# A nanobody against a DUF2314 domain: changes at the interface

The surface covered by the binder is a patch of neighbouring strands and loops on a DUF2314 domain-containing protein from the Bacillus cereus group. It is mixed in character: small and greasy residues lie in the strands, with charged and polar ones around them. The binder is a nanobody, a single antibody domain that reaches its target through three loops, CDR1, CDR2 and CDR3. All structures and outcomes here are computed; no assay stands behind them, and whether any of these designs binds is unknown.

Target sequence: MYTLVDGLMQNKLHPETFEIPTKEELSSLRNGKIVKLGFEEEGKLTERMWVSIVEVGSDRSEFKGVLDNIPAQLDTVKYQDVIEFEAKNILAIFED

Starting binder sequence: EVQLVESGGGLVQAGGSLRLSCVASGISVENYFLAWYRQPPGNERDWVATIFRRYINYADSVKGRFTVSRDNAKNTLYLQMNSLEPEDTATYYCWDGRNNIWGQGTLVTVSS

Predicted structure:
Amino acid sequence: MYTLVDGLMQNKLHPETFEIPTKEELSSLRNGKIVKLGFEEEGKLTERMWVSIVEVGSDRSEFKGVLDNIPAQLDTVKYQDVIEFEAKNILAIFED
Amino acid sequence: EVQLVESGGGLVQAGGSLRLSCVASGISVENYFLAWYRQPPGNERDWVATIFRRYINYADSVKGRFTVSRDNAKNTLYLQMNSLEPEDTATYYCWDGRNNIWGQGTLVTVSS
């Protein structure tokens, strides 16, 4: 079973070296925006992968996205899986 | 430069069908988040359908009547509209959600 990195918690623990998007940047998210999530499985390295948002929850606390990378090691998540996540899981926003 | 050009709109009787096209340039319809929206006269734009990779979703008001698809070789997104109702009258737009780019729209008028 994979889990998602809690970026907000990691930023609190390591504020100088673990950067996350600001609340203002998160407020600009919409369907079609691409975000980076950290995927973890026991015994494997964390994989930071891109997810394209396909749904923003009504109060912007929940998101659905499509995984747009092929995992290198993880086996509980696959290319094009629908990923449910929260704002705290967002590690970066893709900028063109 | 990203461009989206819609076509296929027109006047149709209630119960009829139309297929709209959205020809893309500067992006690939295979690899980008694309959506159909519509704007009824005097109203806001309403979401109609989304397609990204294998993910497809529809507004409740069009499920079972509208089908989104794409032709990767022609880099074209389609909206097949069946069982049209007067409430479907609107300007229909194609949208690239990643770049926030809209097409010019194509007008669909459904007569009773």
């Amino acid at each position: 079973m994979y889990t998602l990195v809690d970026g907000l918690m990691q930023n609190k623990l390591h504020p100088e070296t673990f950067e996350i998007p600001t609340k203002e940047e998160l407020s600009s998210l919409r369907n079609g925006k691409i975000v980076k999530l950290g995927f973890e499985e026991e015994g494997k390295l964390t994989e930071r992968m891109w997810v394209s948002i396909v749904e923003v929850g009504s109060d912007r606390s929940e998101f659905k996205g499509v995984l747009d990378n092929i995992p290198a090691q993880l086996d509980t998540v696959k290319y094009q899986d629908v990923i449910e996540f929260e704002a705290k899981n967002i590690l970066a926003i893709f900028e063109d | 430069e990203v461009q989206l050009v819609e076509s296929g709109g027109g006047l149709v009787q209630a119960g009829g069908s139309l297929r709209l096209s959205c020809v893309a340039s500067g992006i690939s319809v295979e690899n980008y988040f694309l959506a159909w929206y519509r704007q009824p006269p005097g109203n806001e734009r309403d979401w109609v359908a989304t397609i990204f990779r294998r993910y497809i979703n529809y507004a409740d008001s069009v499920k079972g009547r509208f089908t989104v698809s794409r032709d990767n070789a022609k880099n074209t997104l389609y909206l097949q509209m069946n069982s049209l109702e007067p409430e479907d009258t609107a300007t229909y737009y194609c949208w690239d959600g990643r770049n926030n780019i809209w097409g010019q729209g194509t007008l669909v008028t459904v007569s009773s």

Residue numbers count straight along each chain as shown, not by an antibody numbering scheme.

In the starting model, CDR1 places F33 against target N31, G32 and V54. In CDR2, F52 and Y55 cover target V54 and V66, with F52 also touching S52. Beside them, R53 forms a salt bridge with target D68 and a hydrogen bond to Y79, while R54 holds target Q80 through both backbone and side chain. In CDR3, W95 lies over target R30 and N31, G97 and R98 each give a backbone hydrogen bond to R30, R98 also rests on I34, and N100 touches R30. This design is the first incumbent.

## 1. R54Y/G97A/R98Y/N100L

This variant changes one CDR2 residue and three in CDR3. R54 holds target Q80, G97 and R98 bond to target R30 through their backbones, R98 also covers I34, and N100 sits against R30.

Introducing R54Y/G97A/R98Y/N100L into the binder is predicted to decrease its affinity for the target sharply. The incumbent stays. The model finds no settled placement for the variant, so no new contacts can be read. Two arginines are lost at once, and their charge and reach may be missed, but the four changes cannot be separated.

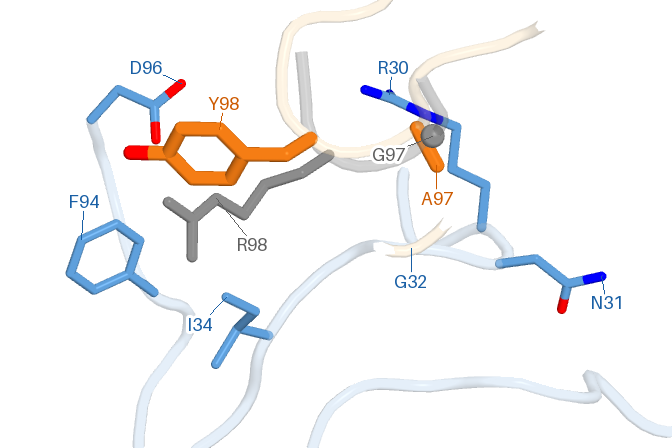
R98Y and G97A in close-up near target R30, N31, G32 and I34, laid onto the earlier design's pose, with old side chains gray, new ones orange and target residues blue. These views use one predicted model apiece and draw its polar contacts as dashes; the text follows the consensus of the predictions, so the two can differ.

## 2. F33Q/F52Y/Y55L/G97S

Here three aromatic positions change along with the CDR3 glycine. F33 packs against target N31, G32 and V54; F52 against S52, V54 and V66; Y55 against V54 and V66. G97 supplies a backbone hydrogen bond to R30.

F33Q/F52Y/Y55L/G97S on the binder: predicted binding is far down vs. the incumbent, which is kept. The binder's position on the target is no longer defined in the model. A likely contributor is the loss of aromatic surface over the greasy strand residues, since glutamine is polar and leucine lacks a ring. No single change can be blamed.

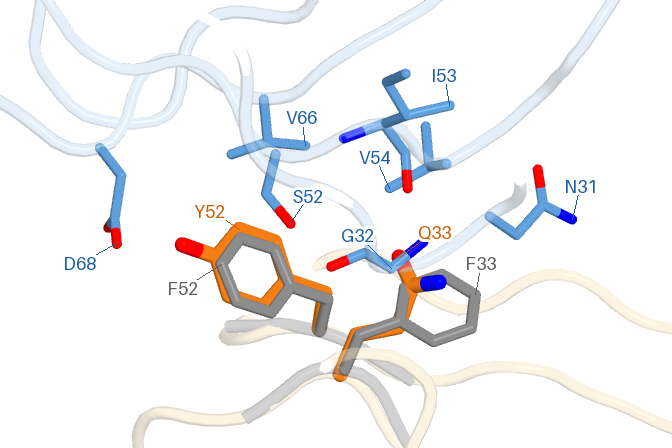
F33Q and F52Y in close-up near target N31, G32, S52, V54, V66 and D68, laid onto the earlier design's pose.

## 3. R54N

A single CDR2 change replaces a long, charged side chain with a short, neutral one. R54 makes backbone and side-chain hydrogen bonds to target Q80 and packs against it.

The R54N variant of the binder is predicted to gain affinity, and it becomes the incumbent. N54 keeps every kind of contact that R54 had with Q80. Nearby, Y55 now also reaches target V82, while F52 no longer touches V54. Asparagine is polar enough to go on bonding with Q80, which suggests that a positive charge is not essential for that contact.

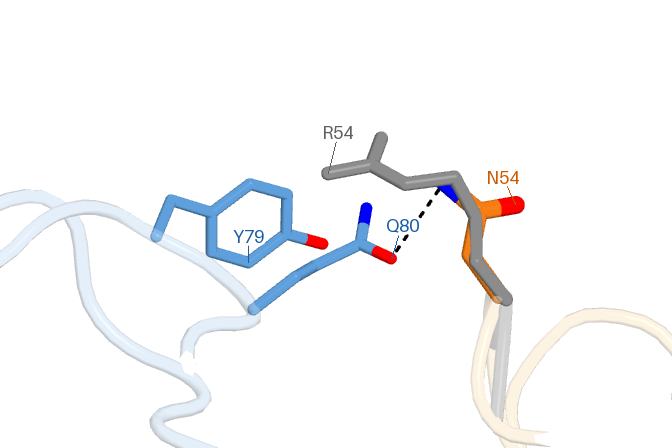
R54N in close-up beside target Y79 and Q80.

## 4. F33W

In CDR1, the phenylalanine lying against target N31, G32 and V54 is exchanged for the larger tryptophan.

According to the structural model, F33W greatly decreases binding to the target, so the R54N design remains the incumbent. The variant has no reliable pose from which to list contacts. Both side chains are aromatic and largely apolar, so size is the plainest difference: the bulkier ring system may not fit the space that phenylalanine fills.

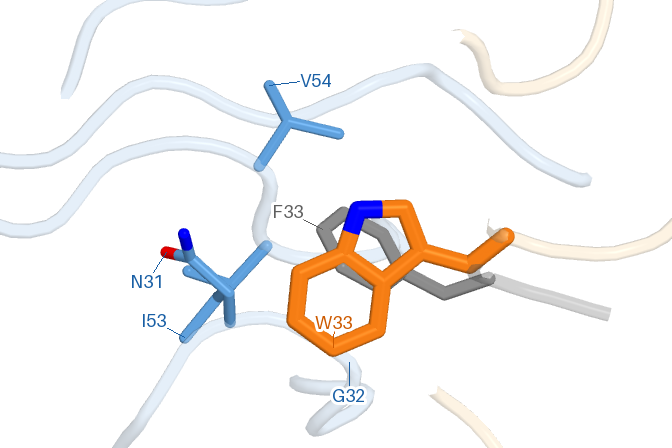
F33W in close-up near target N31, G32, I53 and V54.

## 5. Y32N/F52Y/R53K/N54R

This variant changes one CDR1 residue and three neighbours in CDR2. Y32 has no steady target contact. F52 packs against target S52 and V66, R53 forms a salt bridge with D68 and packs against Q80, and N54 bonds to Q80. The last change restores the arginine of the starting design.

Predicted binding is evaluated for Y32N/F52Y/R53K/N54R, which helps binding. All four changes are carried forward in the new incumbent.

Y52 now hydrogen-bonds to target S52 and D68 while still packing against V66. K53 gives up the salt bridge but bonds to Y79, and R54 holds Q80 as before. N32 remains without a steady contact. Elsewhere, F33 also reaches I53, and the side chain of R98 bonds to S52 and to the backbone of G32, in place of its own backbone bond to R30. The added hydroxyl of Y52 plausibly contributes by offering a polar partner beside D68, although the four changes are not tested apart.

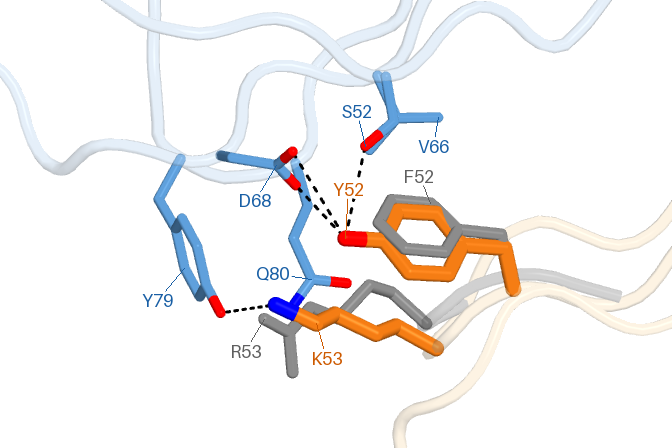
F52Y and R53K in close-up near target S52, V66, D68, Y79 and Q80.

## 6. R54E/Y55R/R98K/N100D

Four contact residues change, two in CDR2 and two in CDR3. R54 bonds to target Q80, and Y55 packs against V54, V66 and V82. R98 bonds to S52 and the backbone of G32 while covering I34, and N100 touches R30.

Introducing R54E/Y55R/R98K/N100D into the binder is predicted to decrease its affinity for the target by a large margin. The incumbent is unchanged. The modelled complex does not settle, leaving the new contacts unknown. Y55R puts a charge where an aromatic ring had faced three valines, a poor chemical match that may contribute, though the result belongs to the set as a whole.

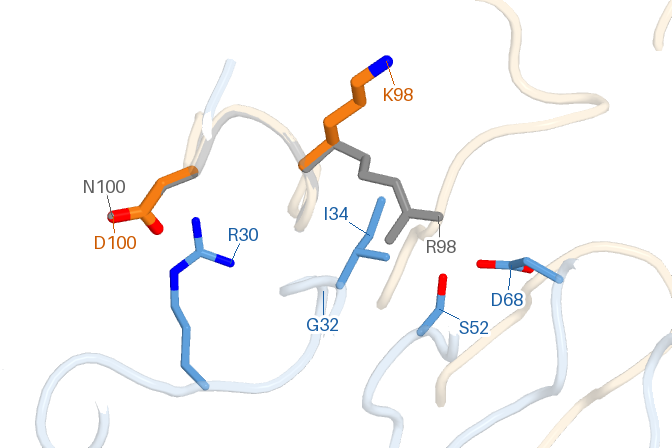
R98K and N100D in close-up near target R30, G32, I34, S52 and D68, laid onto the earlier design's pose.

## 7. N100D

This CDR3 change is now made alone. N100 packs against target R30, and aspartate has nearly the same size but carries a negative charge.

N100D on the binder: predicted binding is far down vs. the incumbent, which stays in place. D100 still packs against R30, and the only listed loss is the touch between the binder's F33 and target I53. An acid beside an arginine might be expected to help, yet no salt bridge appears. The contacts do not account for so large a drop.

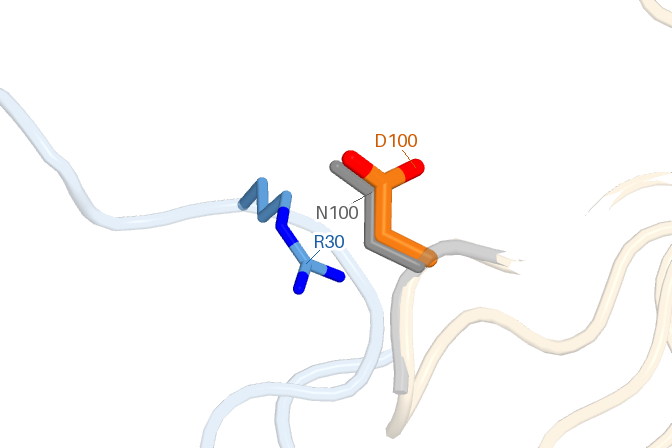
N100D in close-up beside target R30.

## 8. F33V/Y52F/K53R/G97Y

This variant returns two CDR2 positions to their starting residues and changes F33 and G97 as well. F33 packs against target N31, G32, I53 and V54. Y52 bonds to S52 and D68, K53 bonds to Y79 and packs against Q80, and G97 gives its backbone bond to R30.

The F33V/Y52F/K53R/G97Y variant of the binder is predicted to lose much of its affinity, and the incumbent holds. No dependable arrangement emerges at the interface. Phenylalanine at 52 cannot make the hydrogen bonds of the tyrosine hydroxyl, which may be part of the cost, but the share due to each change is unknown.

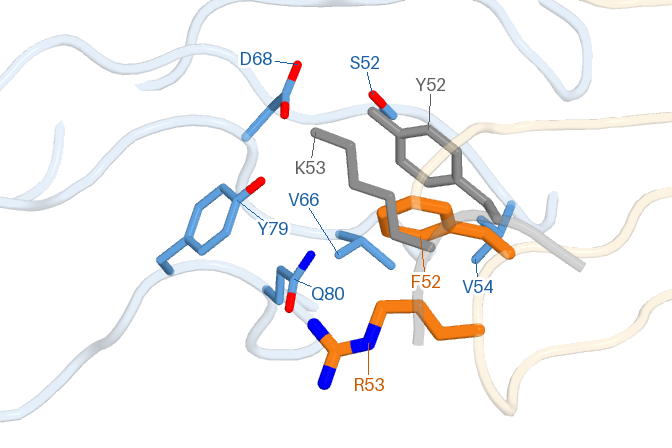
Y52F and K53R in close-up near target S52, V66, D68, Y79 and Q80.

## 9. G97R

In CDR3, glycine gives way to a long, charged side chain. G97 contacts the target only through a backbone hydrogen bond to R30.

According to the structural model, G97R decreases binding to the target. The drop is plain rather than large, and the incumbent is retained. R97 bonds to and packs against target S52, the bond to R30 is gone, and the binder sits in a different pose. Glycine has no side chain to accommodate, so the bulk of arginine may be what forces the shift.

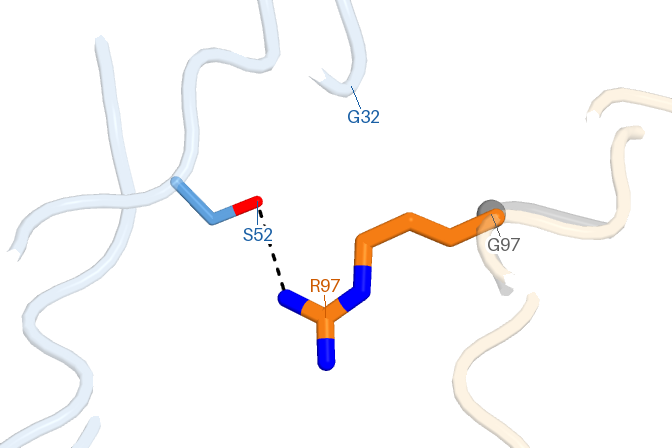
G97R in close-up near target G32 and S52, with the old binder laid onto the new pose.

## 10. N31T

The binder's own N31, in CDR1, is replaced by threonine. It has no steady contact with the target.

Predicted binding is evaluated for N31T, which helps binding, and the change is carried forward in the new incumbent. T31 also makes no steady contact. The contacts therefore do not explain the gain; an indirect effect on the CDR1 loop is possible but not shown.

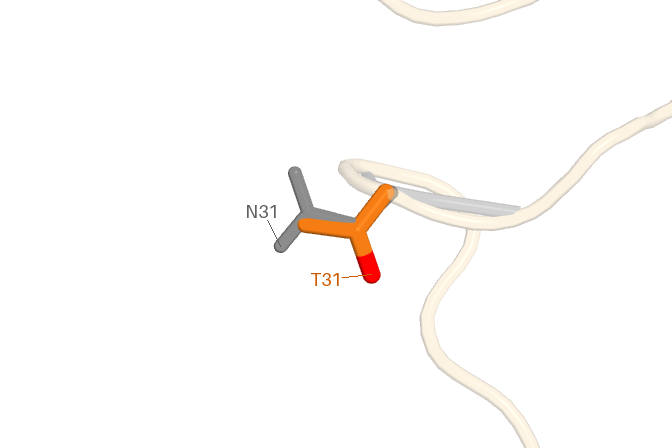
N31T in close-up, with no target residue close enough to be drawn.

## 11. Y55M

Y55, in CDR2, packs against target V54, V66 and V82. Methionine is also largely apolar, but it is flexible and has no ring.

Introducing Y55M into the binder is predicted to decrease its affinity for the target greatly. The incumbent stays. The model cannot place this variant firmly, so its contacts remain open. Because methionine keeps much of the greasy character, the loss suggests that the valines need the broad, rigid face of an aromatic ring.

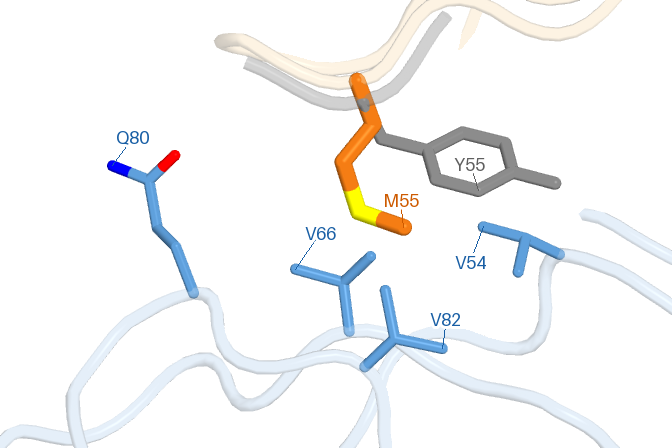
Y55M in close-up near target V54, V66, Q80 and V82, laid onto the earlier design's pose.

## 12. F33E

F33 packs against target N31, G32, I53 and V54. This change puts a negatively charged side chain in its place.

F33E on the binder: predicted binding is far down vs. the incumbent, which is not replaced. No stable set of contacts can be assigned. A charged group is poorly suited to a site beside isoleucine and valine, and that mismatch is the likely reason.

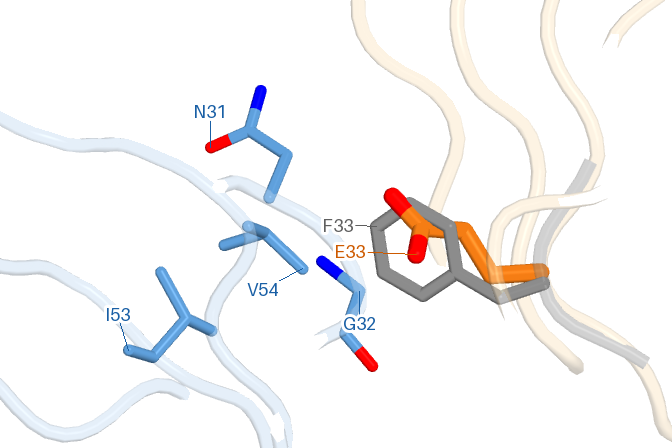
F33E in close-up near target N31, G32, I53 and V54, laid onto the earlier design's pose.

## 13. F33W

The tryptophan change is made again, now on the incumbent carrying Y52, K53, R54 and T31. F33 here touches target I53 as well as N31, G32 and V54.

The F33W variant of the binder is predicted to lose affinity heavily, as it did in the earlier background, and the incumbent remains. Once more the pose is too uncertain to yield contacts. The repeat fits the view that tryptophan is too large here, whatever the surrounding CDR2 residues.

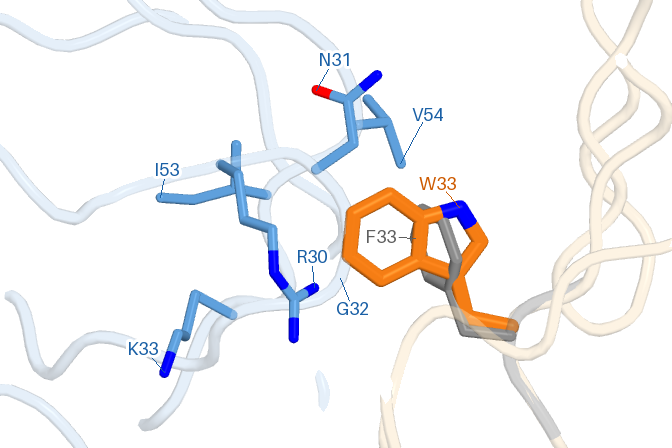
F33W in close-up near target N31, G32, I53 and V54, laid onto the earlier design's pose.

## 14. F33L/Y52H/Y55F/R98S

All three loops change. F33 packs against target N31, G32, I53 and V54; Y52 bonds to S52 and D68; Y55 covers V54, V66 and V82. R98 bonds to S52 and the backbone of G32 and rests on I34.

According to the structural model, F33L/Y52H/Y55F/R98S strongly decreases binding to the target, leaving the incumbent as it was. The variant's interface cannot be resolved. Serine is too short to replace the reach of arginine, one plausible loss among several that this variant does not separate.

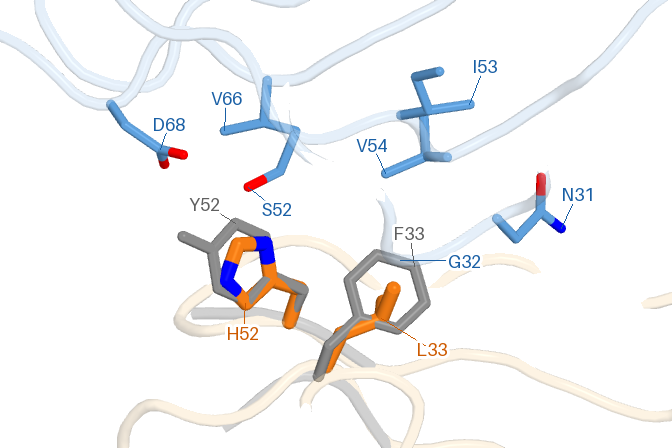
Y52H and F33L in close-up near target N31, G32, S52, I53, V54, V66 and D68, laid onto the earlier design's pose.

## 15. F33Y

This is the smallest change yet made to F33: the ring stays, and a hydroxyl is added. The residue lies against target N31, G32, I53 and V54.

Predicted binding is evaluated for F33Y, which hurts binding badly. The incumbent is kept. The model offers no trustworthy contacts for Y33. With the ring retained, the added polar group is the likely problem, as the site may have no room or no partner for it.

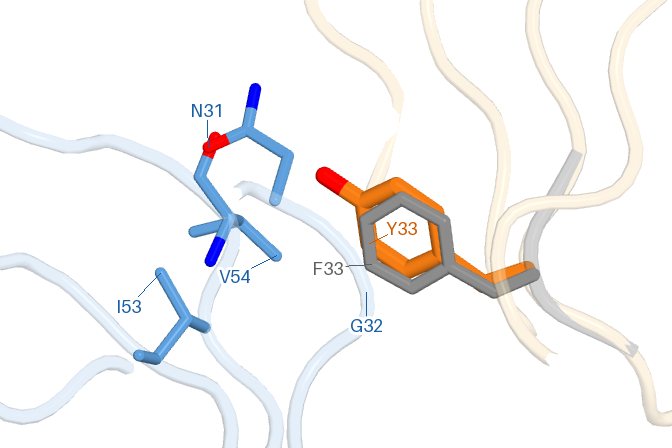
F33Y in close-up near target N31, G32, I53 and V54, laid onto the earlier design's pose.

## 16. R54K/Y55H/G97Q/R98L

Two CDR2 and two CDR3 residues change. R54 bonds to target Q80 and, in this incumbent, to the backbone of Y79. Y55 packs against V54, V66 and V82, G97 gives its backbone bond to R30, and R98 bonds to S52 and the backbone of G32 while covering I34.

Introducing R54K/Y55H/G97Q/R98L into the binder is predicted to decrease its affinity for the target severely. The incumbent stands. How the variant would sit is left unclear. Leucine at 98 could still cover I34 but cannot form the hydrogen bonds of arginine, which may matter; the other three changes are equally open to suspicion.

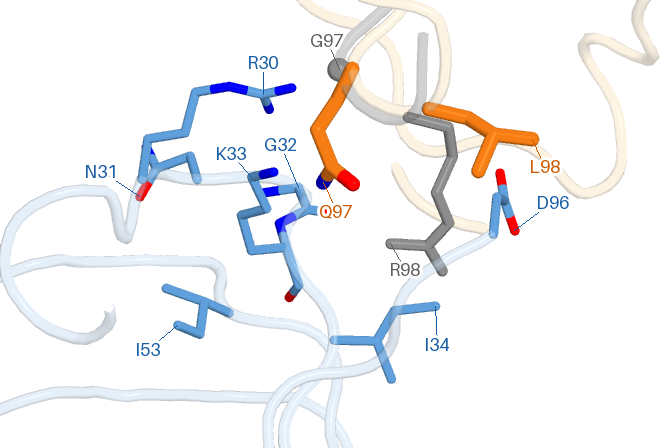
R98L and G97Q in close-up near target R30, N31, G32 and I34, laid onto the earlier design's pose.

## 17. W95L

In CDR3, W95 packs against target R30 and N31. Leucine is apolar too, but smaller and without a ring.

W95L on the binder: predicted binding is far down vs. the incumbent, which is unchanged. The model no longer fixes the binder on this surface. The loss is consistent with a need for the large, flat aromatic surface of tryptophan beside arginine and asparagine.

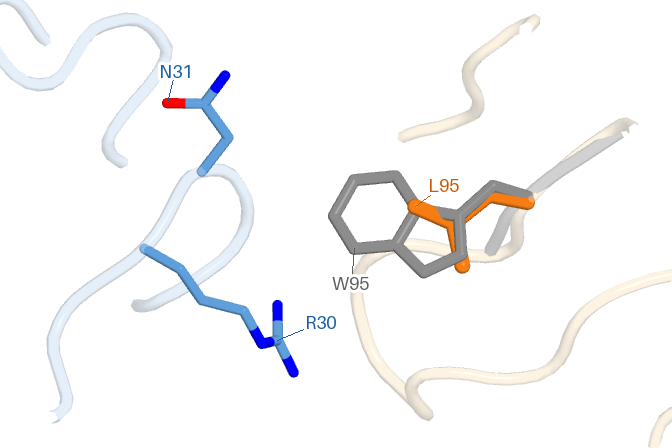
W95L in close-up near target R30 and N31, laid onto the earlier design's pose.

## 18. N99R

N99, in CDR3, has no steady contact with the target. The change gives it a longer, positively charged side chain.

The N99R variant of the binder is predicted to gain affinity and becomes the incumbent. R99 makes no steady contact either, so the interface does not explain the improvement.

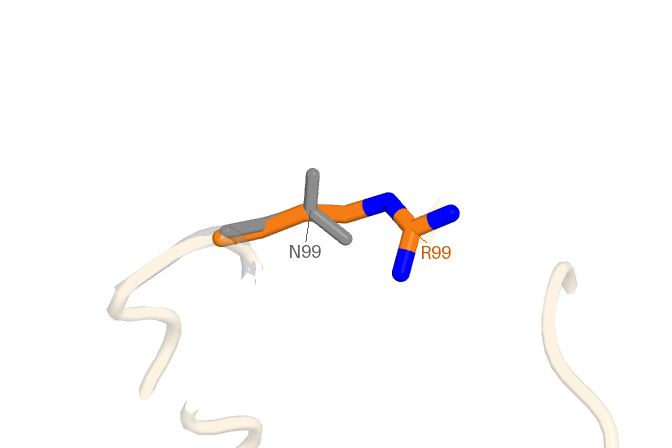
N99R in close-up, with no target residue close enough to be drawn.

## The overall best design

The last incumbent, carrying N31T, Y32N, F52Y, R53K and N99R relative to the start, is the overall best. Its predicted binding is far better than that of the starting design. Position 54 is arginine again, after its passage through asparagine.

Final binder sequence: EVQLVESGGGLVQAGGSLRLSCVASGISVETNFLAWYRQPPGNERDWVATIYKRYINYADSVKGRFTVSRDNAKNTLYLQMNSLEPEDTATYYCWDGRRNIWGQGTLVTVSS

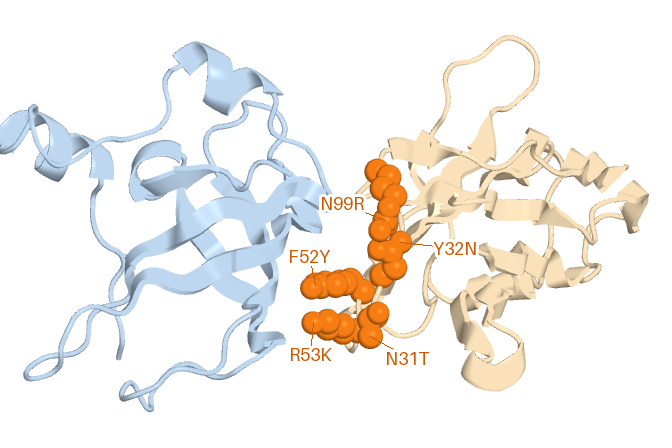
The whole final complex, with the target pale blue, the binder pale orange and the side chains that differ from the start shown as orange spheres.

## What this target wants from a binder

The predictions favor an aromatic core with polar contacts around it. At position 33, facing target N31, G32, I53 and V54, they favor phenylalanine itself: tryptophan, tyrosine and glutamate each fail alone, so added size, a hydroxyl or a charge is best avoided. Position 55 should keep its tyrosine over V54, V66 and V82, since methionine alone is costly. Position 95 should keep tryptophan against R30 and N31; leucine does not replace it.

Around this core, tyrosine at 52 and lysine at 53 look suitable for the polar edge formed by S52, D68 and Y79. They arrive together with other changes, however, and tyrosine at 52 does not rescue the second variant. At 54, a side chain that bonds to Q80 is favored. Asparagine wins alone over arginine in the starting background, but arginine returns within a winning group, so the better choice is unsettled.

In CDR3, glycine at 97 is the safest choice, because arginine there shifts the pose and weakens predicted binding. Arginine at 98 has useful contacts with G32, I34 and S52, but its replacements are tested only in groups. Asparagine at 100 should not become aspartate, even with R30 alongside. Finally, threonine at 31 and arginine at 99 are favored without touching the target, a reminder that contacts alone do not capture everything the predictions reward.